# Side-chain changes in a minibinder against a Bacteroidota deaminase-reductase domain protein

The surface covered by the binder was a patch of aromatic and aliphatic side chains, formed by helices and their neighboring loops and bordered by polar and charged groups. It belonged to a bacterial bifunctional deaminase-reductase C-terminal domain-containing protein from Bacteroidota.

Target sequence: MGKVFLSITMSLDGFTAGQAITQENPLGLNGQLLHKWLFANKQKEDEEIASDMFKNCGAVILGSRTYITAIDGVWKSQSPFPVPALILSSKKMNVIKGFTVVNDGIKTALSQARSIAKKKDILVMGGASVAQQFLQADLLDEIHIHIAPILLGSGTRLFEKENNKINELTKIKVIETPGATHLFLKPGNR

Starting sequence of the 63-residue minibinder: DKFDEIRKEIREIFKKHGKENSEVYKEFMETIDENLKFFLFLYFPGELRKIAKEVVDVFNKFS

Backbone model:
């Protein structure tokens, strides 16, 4: 059975988006700077990390805000994913081909993703709410954090204080590039 | 390489929007790879989202 892994970018001070999220600025104030490792500052190692996300991936799980932002912007009429994607949402919504909405929580989404992916990995993407739910439920085999060298100061936190469980993580590897410090982690004693 | 036609079409899009000499254009043309369409919505905020929508159409045309 493949790995369930989270891949998400955050600022050095722990934000996945800035303040004042709008349709025109889906990552909020200065949030676009988080992802320079994929674009303006991309090195070969960054490109390989991005490619590796999908190399053995059989299904994707993402949040509804990520879908809405992307579909209104750039995904429009065609899924960018080479595999089926599940949208975690509390509400019913119409989606384009390649996506399925899951209304019954993360365990249902994970069960459906495992059925689709079979022996391949399952990629959990953002946003912060989806990531937090999987972290709180202890449903991740690996946690990949891409830390951009920026202090946002405010916005959407990836890690919330209400998740008071003290969990040590085992470091798998660290890859440093100009655009990001890539931390590959797994839960302790796994 | 396999992105030569894609780059050609994208160049014309940036030219149409008067951005062919911008830093955004230079950065974007250096980053084009097979993963870009998955992450494109993360890079083009605000006024540049119109360019991003047209760029996606190019990727879909050649996929």
């Amino acid at each position: 059975m493949g790995k369930v892994f989270l891949s998400i970018t955050m600022s050095l001070d722990g934000f996945t988006a800035g303040q004042a999220i709008t349709q025109e600025n889906p990552l909020g104030l200065n949030g676009q700077l988080l992802h320079k490792w994929l674009f303006a500052n991309k090195q070969k190692e960054d490109e390989e990390i991005a490619s590796d996300m999908f190399k053995n991936c059989g299904a994707v799980i993402l949040g509804s805000r990520t879908y809405i932002t992307a579909i209104d912007g750039v995904w429009k009429s065609q899924s960018p994913f080479p595999v089926p994607a599940l949208i975690l949402s509390s509400k019913k919504m119409n989606v384009i081909k390649g996506f399925t909405v899951v209304n019954d929580g993360i365990k249902t989404a994970l069960s459906q993703a495992r059925s689709i992916a079979k022996k391949k990995d399952i990629l959990v993407m953002g946003g912060a709410s989806v990531a937090q739910q999987f972290l709180q439920a202890d449903l991740l085999d690996e946690i990949h954090i891409h830390i951009a060298p920026i202090l946002l100061g405010s916005g959407t936190r990836l890690f919330e204080k209400e998740n008071n469980k003290i969990n040590e993580l085992t470091k798998i590897k660290v890859i440093e590039t100009p655009g990001a410090t890539h931390l590959f982690l797994k839960p302790g004693n796994r | 390489d396999k992105f030569d036609e894609i780059r050609k079409e994208i160049r014309e899009i940036f030219k149409k929007h008067g951005k062919e000499n911008s830093e955004v254009y230079k950065e974007f043309m250096e980053t084009i790879d097979e993963n870009l369409k998955f992450f494109l919505f993360l890079y083009f905020p605000g006024e540049l989202r119109k360019i991003a929508k047209e760029v996606v159409d190019v990727f879909n045309k050649f996929s």

Binder helix 3 lay across target Leu38, Phe39, Phe54 and Trp75, while helix 4 followed the target loop around Val74 and Lys76. Each candidate was made from and compared with the best design at that point, called the parent. All structures and outcomes were computed, and none was checked by experiment.

## Helix 3 and its flanking loops

F39Y scored about level with the parent and was not kept. In helix 3, binder Phe39 had rested against target Leu38, Phe39, Met53 and Phe54. The tyrosine kept target Leu38 and Phe39 but exchanged the others for Ala50, which suggested a roughly even trade.

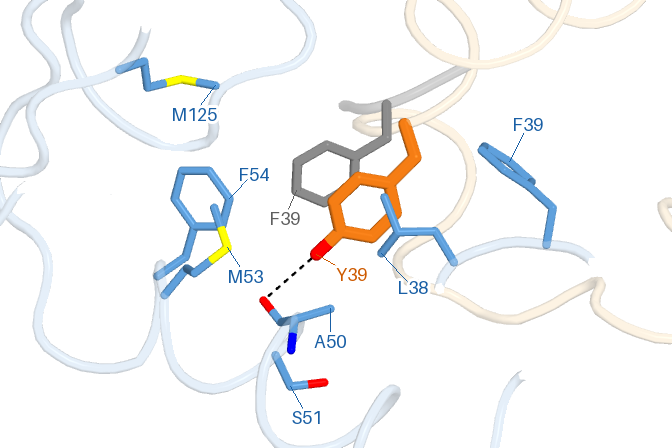
F39Y, with the old side chain in gray, the new one in orange, and target residues including Leu38, Phe39, Ala50 and Phe54 in blue. Here and below, any dashes link polar atoms that lie close in one sampled model; only those that persist from model to model count as bonds in the text.

E27N+N35L+L42Y underperformed in silico. In the parent, binder Glu27 in helix 2 touched target Ala40, while in helix 3 Asn35 hydrogen-bonded to target Ser51 and Leu42 lay against target Leu27 and His35. A leucine side chain cannot make that hydrogen bond, but the candidate could not be placed reliably, and no single change could be blamed.

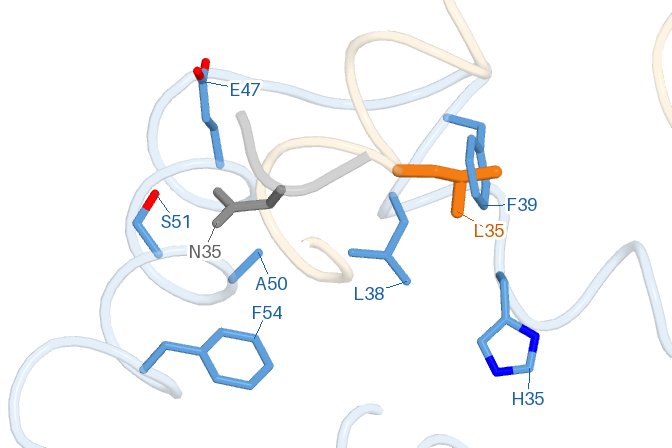
N35L, laid onto the parent's pose, near target Glu47, Ala50, Ser51 and Phe54.

The calculation disfavored D33K. Binder Asp33, in the loop before helix 3, had formed a salt bridge with target Lys42 while sitting close to the like-charged target Glu47. No dependable pose emerged, but the charge reversal would be expected to replace that bridge with repulsion.

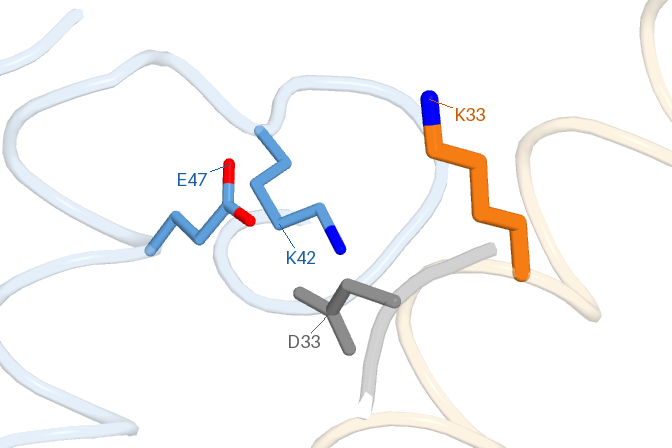
D33K, superposed on the parent's pose, beside target Lys42 and Glu47.

D33E scored below the parent. Glutamate preserved the charge that had paired with target Lys42, yet the binder's placement again became uncertain. Taken with the lysine result, this suggested that the short aspartate mattered for its geometry, either in reaching its partner or in shaping the loop.

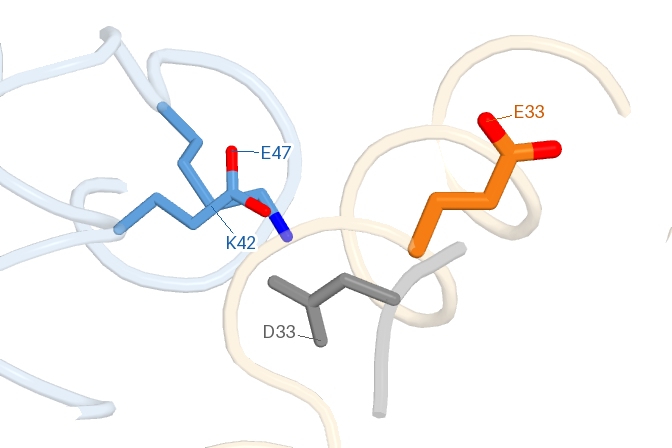
D33E, overlaid on the parent's pose, with target Lys42 and Glu47.

N35I+F39Y+P45G was computed to be unfavorable. It removed the binder amide that bonded to target Ser51, altered the ring beside target Leu38 and Phe54, and replaced the loop proline touching target Gln32 with a flexible glycine. F39Y alone had been neutral, which pointed to the other changes or to the combination, although there was no trustworthy structure to distinguish them.

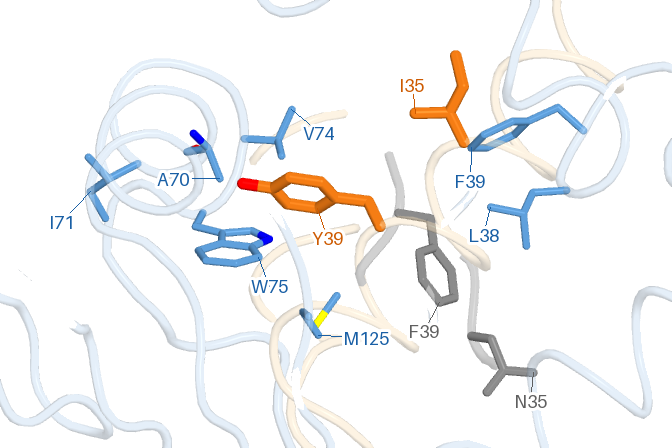
F39Y and N35I, laid onto the parent's pose, with target Leu38, Phe39, Val74 and Trp75.

L42H made no appreciable difference in the calculation, and the starting design remained the parent. At the end of binder helix 3, the histidine kept the leucine's contact with target Leu27 but met Ala70 in place of His35. The pose shifted, bringing binder Lys37 against target Trp75 and separating binder Thr31 and Asp33 from their bonds with target Lys42. New packing may have offset the lost polar interactions.

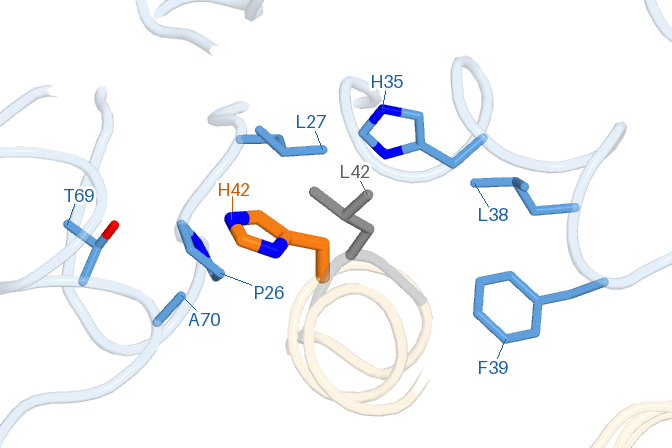
L42H among target Leu27, His35, Phe39 and Ala70.

## Helices 3 and 4 and the loop between them

E23S+Y43A+V56Y far outperformed the parent in silico and took its place. In helix 4, binder Val56 had reached only target Val74, whereas Tyr56 also lay against target Trp75 and Pro80 and hydrogen-bonded to the backbone of target Gln78. A broad ring tipped with a hydroxyl suits a loop that offers both nonpolar faces and exposed backbone. Binder Ala43 still touched target Phe39, as the loop tyrosine had, and binder position 23 in helix 2 had no lasting target contact before or after. The contacts pointed toward position 56, but this candidate did not separate the three changes.

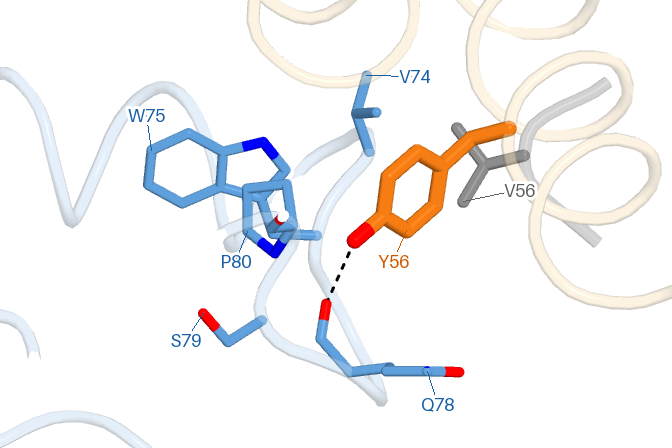
V56Y beside target Val74, Trp75, Gln78 and Pro80.

L42Q was predicted to destabilize the complex severely. Binder Leu42 had been nestled among target Leu27, His35 and Phe39, and with glutamine the calculation found no convincing arrangement. A flexible, strongly hydrated amide probably fitted this largely nonpolar site less well than leucine, or than the histidine ring tolerated earlier.

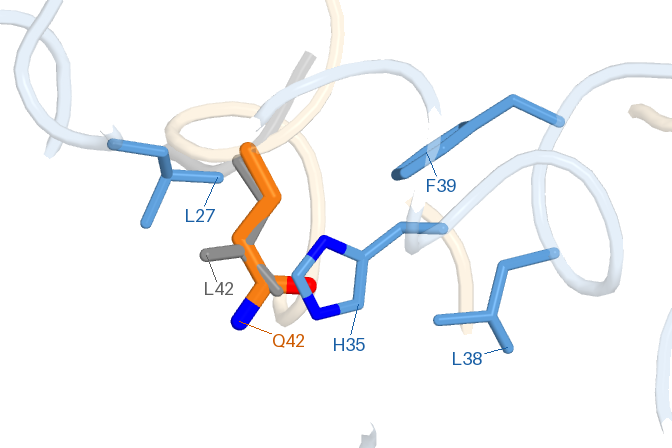
L42Q with target Leu27, His35, Leu38 and Phe39.

Y56L scored below the parent. The binder leucine still reached target Val74 and Trp75, but gave up the contact with target Pro80 and the hydrogen bond to the backbone of target Gln78. Hydrophobic character alone apparently did not replace the tyrosine's reach and hydroxyl.

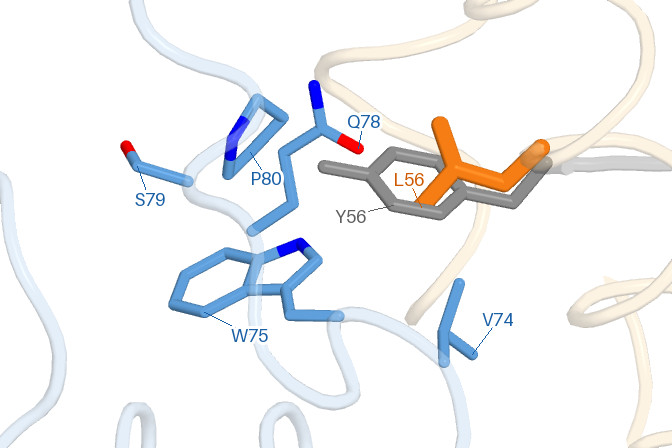
Y56L next to target Val74, Trp75, Gln78 and Pro80.

E27A+F39R+P45Q was strongly disfavored by the calculation. Binder Glu27 and Pro45 had touched target Ala40 and Gln32 at the margins, whereas binder Phe39 had sat among target Leu38, Phe39, Ala50, Met53 and Phe54. Burying a charged arginine there was a plausible cause, but the changes were not tested apart and the binding mode was unresolved.

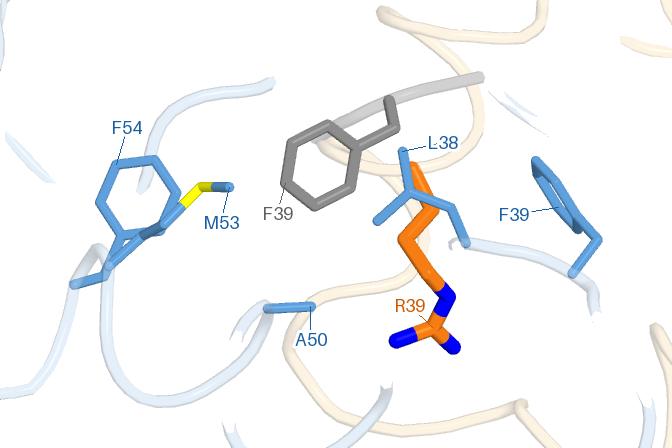
F39R amid target Leu38, Phe39, Ala50, Met53 and Phe54.

K37R was computed to be about neutral and was not carried forward. Binder Lys37 in helix 3 had leaned on target Pro80, and the arginine only grazed target Trp75 and Pro80. It conserved the positive charge without finding a firm new partner.

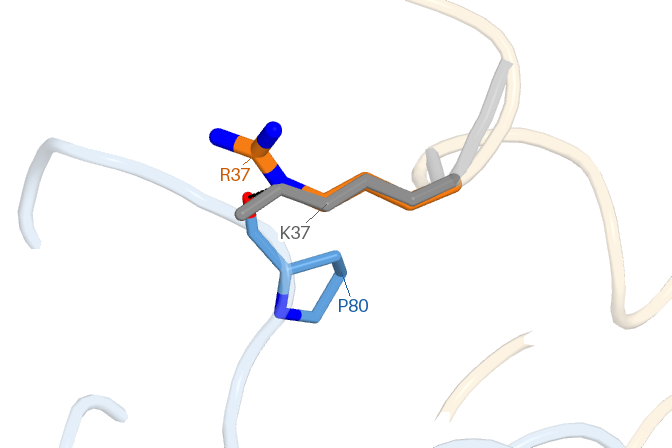
K37R near target Pro80.

P45S scored above the parent and was adopted. In the loop between binder helices 3 and 4, the proline had rested on target Gln32, while the serine lightly brushed target Glu24, Asn25 and Gln32. These faint contacts did not explain the gain. A less constrained loop may have settled more easily, although the still more flexible glycine had been part of an unfavorable combination.

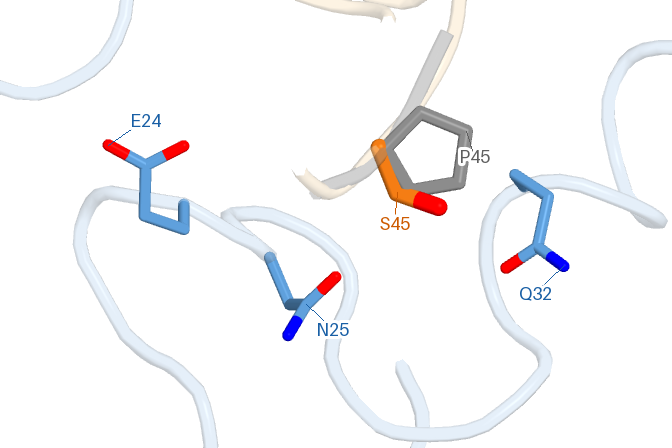
P45S alongside target Glu24, Asn25 and Gln32.

L36K+L42F+K53A underperformed by a wide margin in silico. Binder Lys36 put a charged side chain against target Phe39, where leucine had provided a nonpolar one. Binder Phe42 kept target Leu27 but left His35 and Phe39 for Ala70. In helix 4, binder Ala53 met target Val74 and Trp75, where the lysine had only skimmed target Gly73 and Val74. The backbone hydrogen bond from binder Thr31 to target Lys42 was also lost. Charge at position 36 or bulk at position 42 could have been responsible, but neither was isolated.

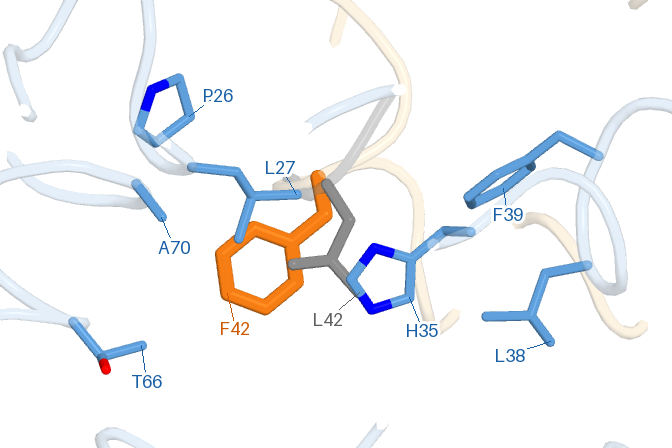
L42F with target Leu27, His35, Phe39 and Ala70.

F39Y, made in the current parent, was favored by the calculation and retained. This time binder Tyr39 preserved the phenylalanine's packing against target Leu38, Phe39, Ala50, Met53 and Phe54, and added a hydrogen bond to the Ala50 backbone. Nearby, binder Asn35 regained its hydrogen bond to target Ser51, and binder Phe41 exchanged target Ala70 for Ile71 and Phe81. Because the same change had been neutral in the starting design, the intervening changes probably allowed the hydroxyl to find a partner without displacing the ring.

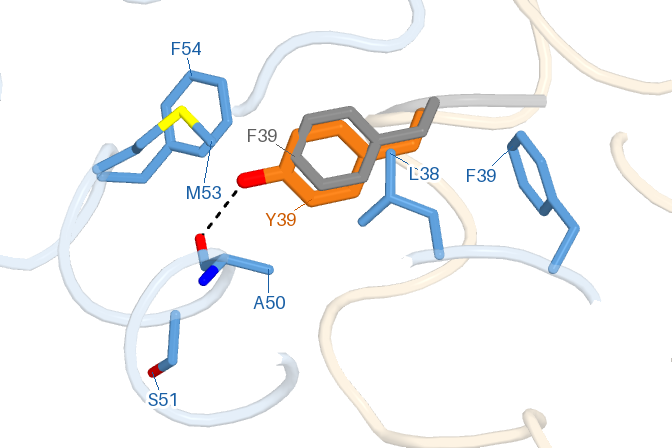
F39Y among target Leu38, Phe39, Ala50, Ser51, Met53 and Phe54.

K37R, repeated in this background, was computed to be unfavorable. Binder Lys37 had made only glancing contact with target Pro80, and the arginine was similarly loose against target Gln78, Ser79 and Pro80. Farther away, binder Ser45 traded target Gln32 for Asn25. These small differences gave no clear reason why a formerly neutral change now carried a cost.

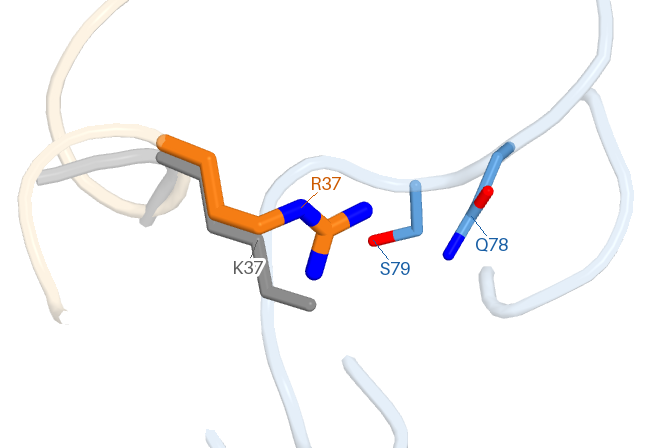
K37R beside target Gln78 and Ser79.

## The far end of helix 4

N60E scored far below the parent. Binder Asn60 had lightly touched target Gln78, while the glutamate just reached target Lys76 without forming a salt bridge. In helix 3, binder Phe41 lost target Ile71, Phe81 and Met125, as binder Phe38 picked up target Pro80 and Phe81. An added negative charge at the edge may thus have disturbed the seating of the core, although the local contacts hardly accounted for so large an effect.

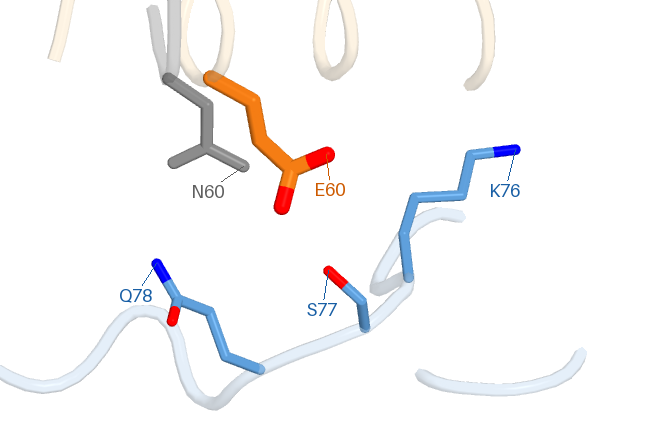
N60E near target Lys76, Ser77 and Gln78.

Y56V was predicted to destabilize the complex greatly. In this parent, binder Tyr56 covered target Trp75 and Pro80 and hydrogen-bonded to the backbone of target Ser79, whereas the valine reached only target Val74. This reversion isolated position 56 and supported the inference that tyrosine had supplied much of the gain from E23S+Y43A+V56Y. As with leucine, an aliphatic side chain did not extend to target Pro80 or bond to the loop.

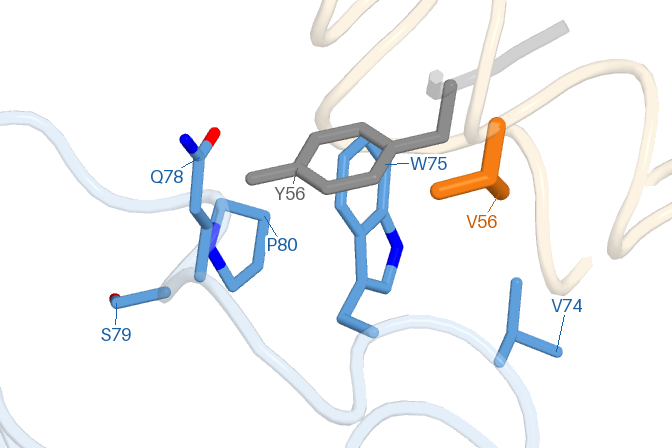
Y56V with target Val74, Trp75, Ser79 and Pro80.

## The loop after helix 3

The calculation strongly disfavored F44L. Binder Phe44 had made only marginal contact with target Pro26 and Gln32, yet the leucine candidate could not be positioned with any certainty. Direct contacts did not explain the loss. The ring may instead have braced the binder's own loop, which presented the backbone of binder Gly46 to target Glu24.

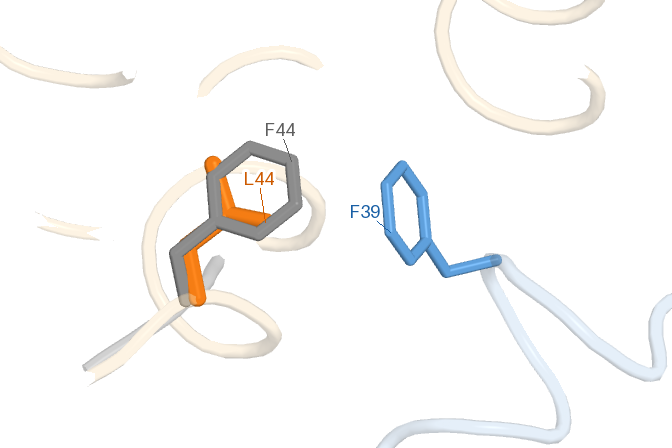
F44L shown with target Phe39.

## The interface as a whole

The best design carried E23S+F39Y+Y43A+P45S+V56Y. It scored far above the starting design, and its interface was predicted with confidence.

Final sequence: DKFDEIRKEIREIFKKHGKENSSVYKEFMETIDENLKFYLFLAFSGELRKIAKEVYDVFNKFS

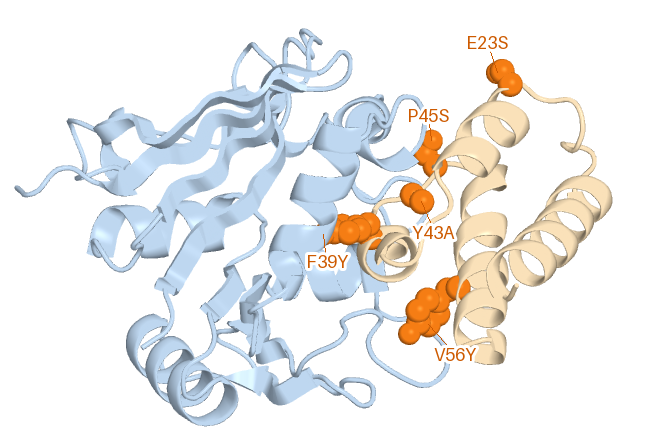
The whole final complex, with the target in pale blue, the binder in pale orange, and side chains that differ from the start as orange spheres.

The predictions favored a binder that laid a hydrophobic helix across the target's nonpolar patch and used tyrosines to join packing with hydrogen bonds to the target backbone. Binder position 56 did best with tyrosine against target Trp75 and Pro80. Binder position 39 suited an aromatic ring between target Leu38 and Phe54, with tyrosine preferred in the background where it bonded to target Ala50. Binder position 42 suited leucine beside target Leu27 and His35, and tolerated histidine in the starting design. Binder Leu36, Phe38, Leu40 and Phe41 completed the modelled core, although none was varied alone.

At the rim, the predictions favored binder Asp33 opposite target Lys42, Phe44 and Ser45 in the binder loop after helix 3, and a neutral Asn60 in binder helix 4. Binder Asp57, never varied, paired with target Lys76. The calculation disfavored valine or leucine at binder position 56, glutamine at 42, lysine or glutamate at 33, leucine at 44 and glutamate at 60, while arginine at 37 was neutral at best. Positive charges at binder core positions 36 and 39 appeared only in strongly disfavored combinations, which argued for keeping that face uncharged.